Antibody Fv design against a Chloroflexota class I SAM-dependent methyltransferase

The target was a class I SAM-dependent methyltransferase from Chloroflexota, possibly a single domain of the protein. Its site spanned several strands, nearby loops and part of a helix. Structures and outcomes were all computed, with effects on binding inferred from how the modelled interfaces scored rather than measured.

Target sequence: MVHALSEARRALRPGGRLIDLRPTMRNRRVELDLAGATLFLGEIDSSCTFSDHVAANASLDAALAAGDIRLEHKTAFAYVTDLDSLADLREFEAGFRRSVMPESIYEQIRLLTADETEDFLIRVRREIMIARYRRMPDTVLTESQ

Starting Fv: VH: QVQLQQSRAELARPGASVKMSCKASGYTGKAYFIQWVKQRPGQALEWIGYILTGPDIIKNNQKFKDKATLTADKSSSTAYMQLSSLTSDDSAVYYCARSPSYPDYWGQGTTLTVSS VL: DIVLTQSPAILSVTPGDSVSLSCRASQSVSFDLHWYQQRSHESPRLLITYVNERASGIPSRFSGNGSGTDFTLNINSVETEDFGMYFCQQSDSENATFGGGTKLEIK

Structure prediction before any mutation:
């Protein structure tokens, strides 16, 4: 995962490229695919990480305002994780550092799949932002007066 | 292939109730989602709610909580929607559809006309 | 409720033209936006899920793009069977909402 790279500022030579690749401040969304139908179950609460995103955004905004970097392109995409079972979802949750899986998501899956003999799929969707910046040359002022 | 067959058009008087049906075929599992959508001419589609048949788990749009009652009969693979206390605002085409998040297969619609 | 505003309300074109239909959300819906076609006297038909994923059986002349609040449905080289109504729908909130539609009609 490129998470650590998206939050780190790197010193770049003038003319170099900076890539900011990280999750947005939208919580991950959990869906159930059951018998071909899709149902949204709820969000993974990652709100305790949002202060880090705010700080990173402020640093980029300051660099843009100072003319140190220029935004060349910004887009977003969805990152999807497919899980085949409740056990896989619990293992996925075990990797959380500062996110919380609502127990109601597990309760819904247990209830919705209790009588189902067909396969189901649990999908976790995450919005990822990618932005490309250019490091601007330092301004060299002459001593002419 | 999933197919949804809806009951025929209904004509009703204000204050009455009607119950329309949506028969599903082509499912391989015992439980399936059916959602309901209202379409009035010149207006956007409105989501009413869904039911997961089998355990009969229901979710309603708050606007329709007192208007629409969703039920299902698992043995006949049929979902039902009952509309109560009808007014002219209830005149619309009503669709059933699969998949609660984005309806992928749609029934043919049931037209309800409420006239005095 | 999240309001979806579609524009234009009516788009008159000749078969073979390429067109873009707009859907604007009152707040970000991320990628949870879907597109439907409804021909005259027919039920809606799913075209695209999650902004840009064509549903099964949908021709490649249909495509979508956007994220957040601004979304576009593109039809490359309109065919005669493409005339009808087009709706967007969001699934970001618990109360799904639909746009008012764009009517694509023959010029």
């Amino acid at each position: 995962m490129v998470h650590a790279l998206s939050e780190a500022r790197r010193a770049l030579r003038p003319g170099g490229r900076l890539i900011d690749l990280r999750p947005t401040m939208r919580n991950r969304r959990v869906e159930l695919d059951l018998a071909g139908a899709t149902l949204f179950l709820g969000e993974i609460d990652s709100s305790c990480t949002f202060s880090d995103h705010v700080a990173a955004n402020a640093s980029l905004d300051a660099a843009l305002a100072a003319g140190d970097i220029r935004l060349e392109h910004k887009t977003a995409f969805a990152y999807v994780t497919d899980l085949d079972s409740l056990a896989d979802l619990r293992e996925f949750e075990a990797g959380f550092r500062r996110s919380v899986m609502p127990e109601s998501i597990y309760e819904q899956i247990r209830l919705l799949t209790a009588d189902e003999t067909e396969d189901f799929l649990i999908r976790v969707r995450r919005e990822i932002m990618i932005a490309r910046y250019r490091r601007m040359p330092d301004t060299v002022l002459t001593e002419s007066q | 292939q999933v197919q949804l067959q809806q009951s025929r058009a209904e004509l009703a008087r204000p204050g009455a109730s009607v119950k329309m049906s949506c028969k599903a075929s082509g499912y391989t599992g015992k439980a399936y989602f059916i959602q309901w959508v209202k379409q009035r001419p010149g207006q956007a589609l409105e989501w009413i709610g869904y039911i997961l048949t089998g355990p009969d788990i229901i979710k309603n749009n708050q606007k329709f909580k007192d208007k629409a009652t969703l039920t299902a009969d698992k043995s006949s693979s049929t979902a039902y929607m009952q509309l109560s206390s009808l007014t002219s605002d209830d005149s619309a085409v009503y669709y059933c559809a699969r998949s609660p998040s984005y309806p992928d297969y749609w029934g043919q619609g049931t037209t309800l006309t409420v006239s005095s | 409720d999240i309001v979806l505003t579609q524009s234009p309300a009516i788009l008159s074109v000749t078969p073979g033209d390429s067109v873009s239909l707009s859907c604007r959300a009152s707040q970000s819906v991320s990628f949870d936006l879907h597109w439907y076609q409804q021909r005259s006297h027919e039920s809606p038909r799913l075209l695209i899920t999650y902004v840009n994923e064509r549903a099964s059986g949908i021709p490649s002349r249909f495509s979508g793009n956007g994220s957040g609040t601004d979304f576009t449905l593109n039809i490359n080289s309109v065919e005669t069977e493409d005339f009808g109504m087009y709706f967007c729908q969001q699934s970001d909130s618990e109360n799904a909402t639909f746009g008012g539609g764009t009517k694509l009609e023959i010029k």

Heavy and light chain residues carry the prefixes H: and L:, and unprefixed residues belong to the target. Numbering is sequential along each chain and follows no antibody scheme.

In the starting design, the first lead, CDR-H3 ran along A37, T38 and L39, while CDR-H1 reached E118. The light chain faced R26, R29 and E31 and a patch formed by A76, F77 and A78.

The first variant, L:F31→V in CDR-L1, scored below the starting design. The phenylalanine had rested against A76, F77 and A78, whereas the variant could not be placed reliably on the target. A short, beta-branched valine may have been unable to reach that patch.

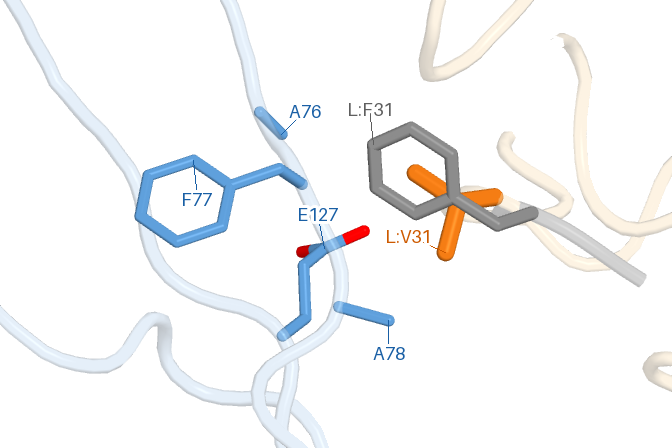
L:F31→V near A76, F77, A78 and E127, with the old side chain gray, the new one orange and target residues blue. Each close-up shows one of several predicted models, with close polar atoms joined by dashes; the text goes by what most predictions agree on, which may be fewer bonds.

L:S28→W, also in CDR-L1, gave a much lower predicted affinity. The serine had only grazed R26, and with tryptophan no dependable binding mode emerged. The large ring may have been hard to accommodate at this polar edge.

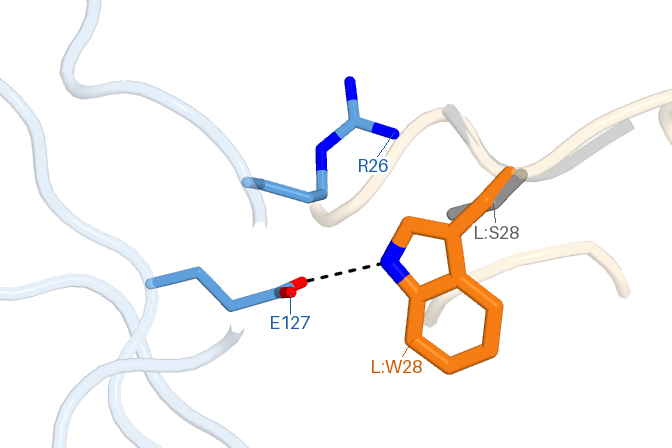
L:S28→W with target residues R26 and E127.

Together, H:A31→K and L:F31→L were predicted to stabilize the complex. In CDR-H1, an alanine that had scarcely met E116 became a lysine that hydrogen-bonded to the backbone of L112 and, through its own backbone, to E118. H:K30 gained a backbone bond to E118, while the bonds from H:T28 to E118 and from H:R98 to A35 disappeared. The leucine kept the packing on A76, F77 and A78, perhaps because it reaches farther than valine. Neither replacement could be credited alone, and both passed into the current lead.

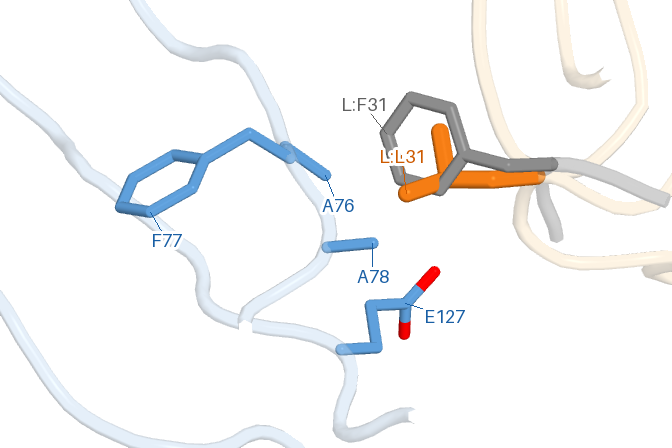
L:F31→L with target residues A76, F77, A78 and E127.

The pair H:F33→L and H:S99→V scored far below the current lead. The CDR-H1 phenylalanine had covered L34, A37 and L39, and the CDR-H3 serine had packed on A37 and hydrogen-bonded to the T38 backbone. The variant had no trustworthy pose. Less hydrophobic coverage, the missing hydroxyl or both could have been responsible.

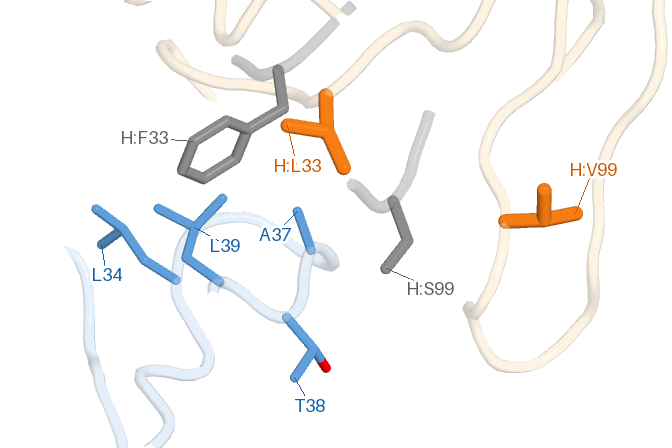
H:F33→L and H:S99→V with target residues L34, A37, T38 and L39.

L:S28→L was expected to hurt badly. As with tryptophan, the serine's faint contact with R26 gave way to an uncertain placement of the Fv. The two results suggested that this position suited a small polar residue better than a bulky hydrophobic one.

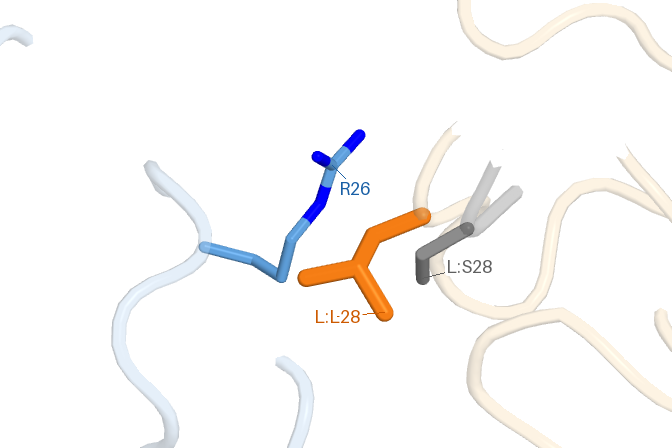
L:S28→L beside target residue R26.

With H:G54→Y in CDR-H2, predicted affinity was higher. Neither glycine nor tyrosine made a lasting contact with the target, so the effect was probably indirect, perhaps through loop shape. Elsewhere, H:K31 gained a salt bridge with D115 and L:D32 no longer sat close to the like-charged E31, although H:I57 lost its packing on L111 and L112. This variant became the current lead.

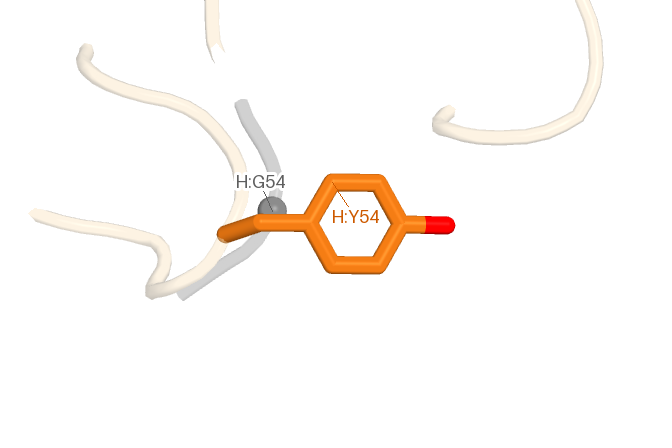
H:G54→Y, with no target residue near enough to be drawn.

L:E94→D in CDR-L3 scored about level with the current lead and was not kept. Neither acid engaged the target consistently, so shortening the side chain had little to alter.

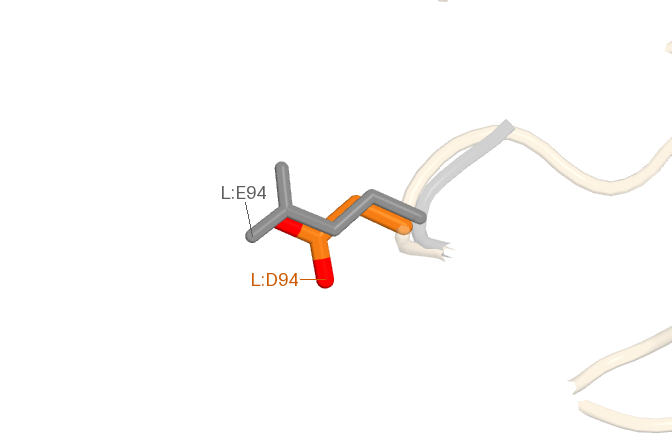
L:E94→D, with no target residue within drawing distance.

H:P100→Y in CDR-H3 was predicted to destabilize the complex severely. The tyrosine packed on L39 as the proline had and added a main-chain hydrogen bond with T38, while L:Y50 gained a bond to R125. However, H:S101 lost its packing on T38 and a bond to that residue's backbone, and H:Y102 lost its bond to T38 too. The rigid proline may have held its neighbours in position along the strand.

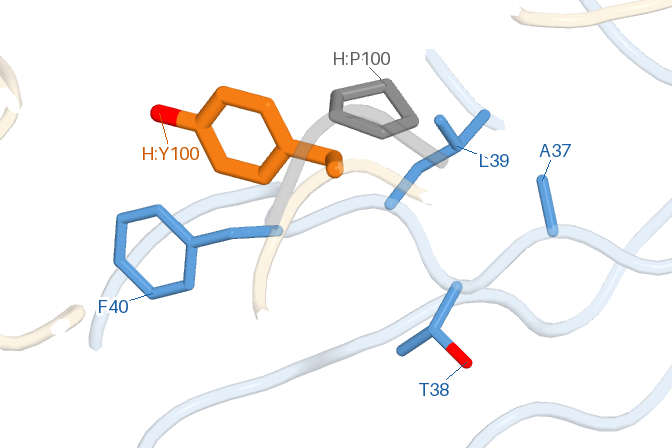
H:P100→Y with target residues A37, T38, L39 and F40.

Predicted affinity was far lower with H:G29→F and H:Y102→L combined. The CDR-H1 glycine had been in marginal contact with E118, and the CDR-H3 tyrosine had both packed on T38 and hydrogen-bonded to it. The new complex could not be modelled with confidence. Leucine lacks a hydroxyl and phenylalanine might have strained CDR-H1, but their effects could not be separated.

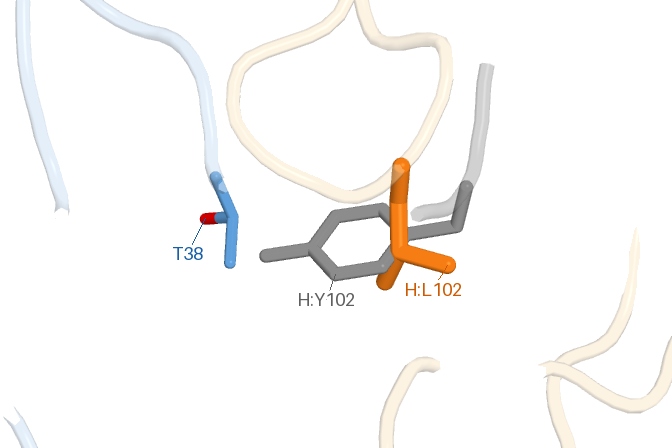
H:Y102→L near T38, with the variant laid onto the earlier design's pose.

H:L52→S in CDR-H2 scored well below the current lead, a large drop. The leucine had only brushed L112, and the serine held no persistent contact. So small a change in contacts did not explain the result, though the leucine may have supported the loop or shielded nonpolar surface.

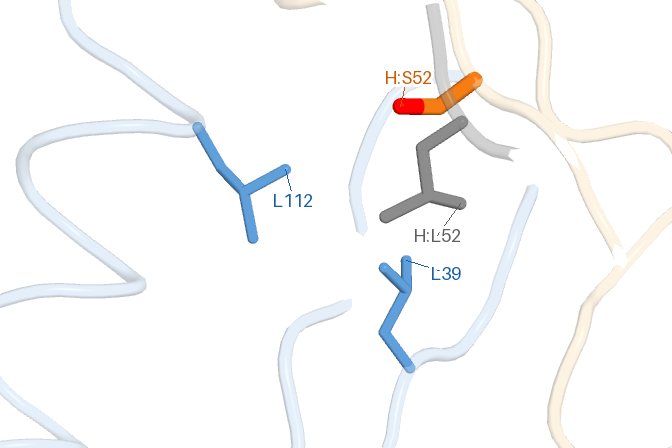
H:L52→S with target residues L39 and L112.

H:G29→R was expected to hurt. Where glycine had hardly reached E118, arginine formed a salt bridge with it and packed against both it and A35. Meanwhile, H:K31 lost its salt bridge with D115. One ion pair was thus traded for another, possibly at the cost of a loop conformation that glycine allowed.

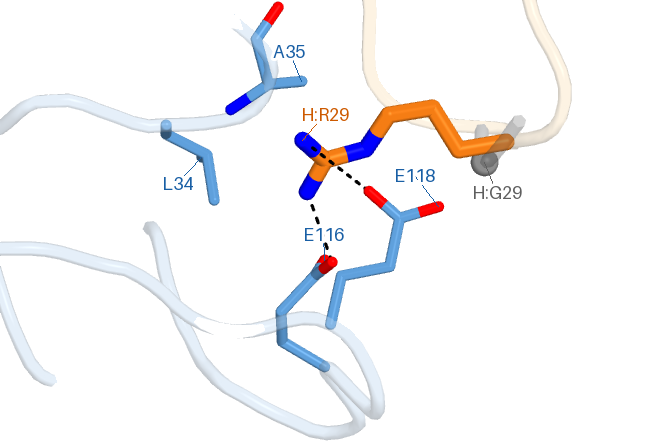
H:G29→R with target residues L34, A35, E116 and E118.

The CDR-L1 variant L:D32→Q scored above the current lead and took its place. Glutamine kept the packing on R29 but gave up the aspartate's salt bridge with it. A neutral amide may have been easier to bury, or more compatible with the acidic E31. The contacts did not settle this, since the close approach to E31 had already disappeared.

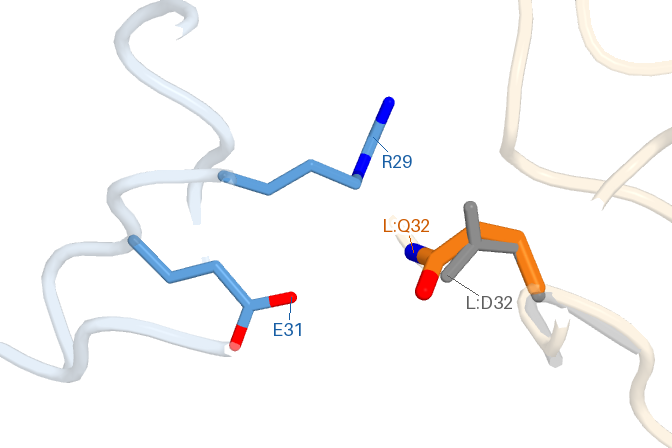
L:D32→Q with target residues R29 and E31.

H:S99→P lowered the predicted affinity. Proline still lay against A37 but could not supply the serine's hydrogen bond to the T38 backbone. H:S101 also lost its main-chain bond and packing with T38, suggesting that the disturbance spread along CDR-H3.

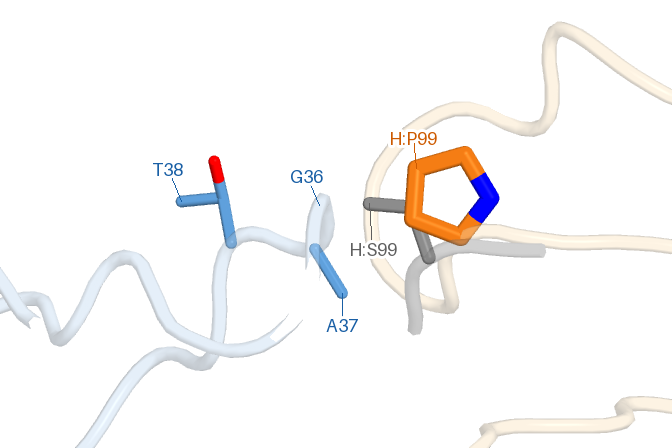
H:S99→P with target residues G36, A37 and T38.

Tried again on the newer lead, L:E94→D left predicted affinity essentially unchanged. Both side chains again lacked a stable partner on the target, and the glutamate stayed.

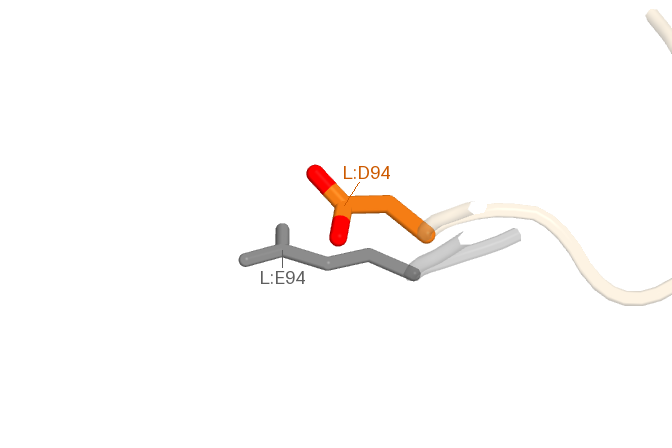
L:E94→D, with no target residue close enough to show.

Combining H:I57→F with H:S99→P was predicted to destabilize the complex. In CDR-H2, phenylalanine turned the isoleucine's slight contact with L111 and L112 into real packing, but proline again kept A37 while losing the bond to T38. Also lost were the H:K31 bond to L112 and the packing of H:P55 on L111 and H:R98 on G36. Proline had scored poorly by itself, so the value of the phenylalanine alone remained unknown.

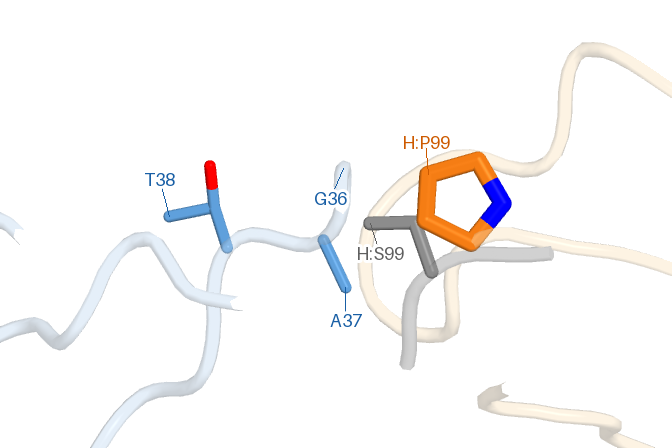
H:S99→P shown with target residues G36, A37 and T38.

The best design carried H:A31→K, H:G54→Y, L:F31→L and L:D32→Q. It scored far above the start, and its interface was predicted with confidence.

Final Fv: VH: QVQLQQSRAELARPGASVKMSCKASGYTGKKYFIQWVKQRPGQALEWIGYILTYPDIIKNNQKFKDKATLTADKSSSTAYMQLSSLTSDDSAVYYCARSPSYPDYWGQGTTLTVSS VL: DIVLTQSPAILSVTPGDSVSLSCRASQSVSLQLHWYQQRSHESPRLLITYVNERASGIPSRFSGNGSGTDFTLNINSVETEDFGMYFCQQSDSENATFGGGTKLEIK

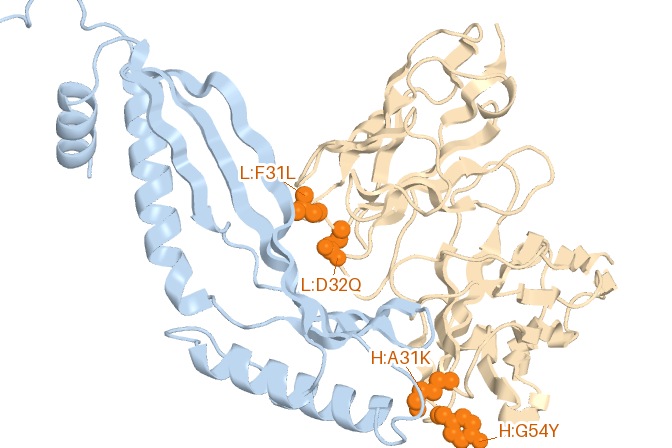
The whole final complex, with the target pale blue, the binder pale orange and side chains that differ from the start as orange spheres.

The predictions favored a CDR-H3 that held T38 closely, with hydroxyl-bearing H:S99, H:S101 and H:Y102 around the rigid H:P100. Beside it, aromatic H:F33 and H:Y50 covered L39, and nonpolar H:L52 and H:P55 met the helix at L111 and L112. CDR-H1 bonded to E118 through the backbone of H:G29 and H:K30, and to the L112 backbone through H:K31. Tyrosine was preferred to glycine at H:54, despite making no steady contact.

On the light chain, the models favored a hydrophobic side chain longer than valine at L:31 for the A76–A78 patch, a small polar L:S28 beside R26, and neutral L:Q32 against R29. Acidic L:D92 paired with R26 and R29, and L:E53 with R125, while L:S30 and L:Y50 hydrogen-bonded to E127 and E31. The predictions argued against bulky hydrophobic residues at L:28, serine at H:52, arginine at H:29, and any replacement that loosened the hold on T38, even if it added contacts elsewhere.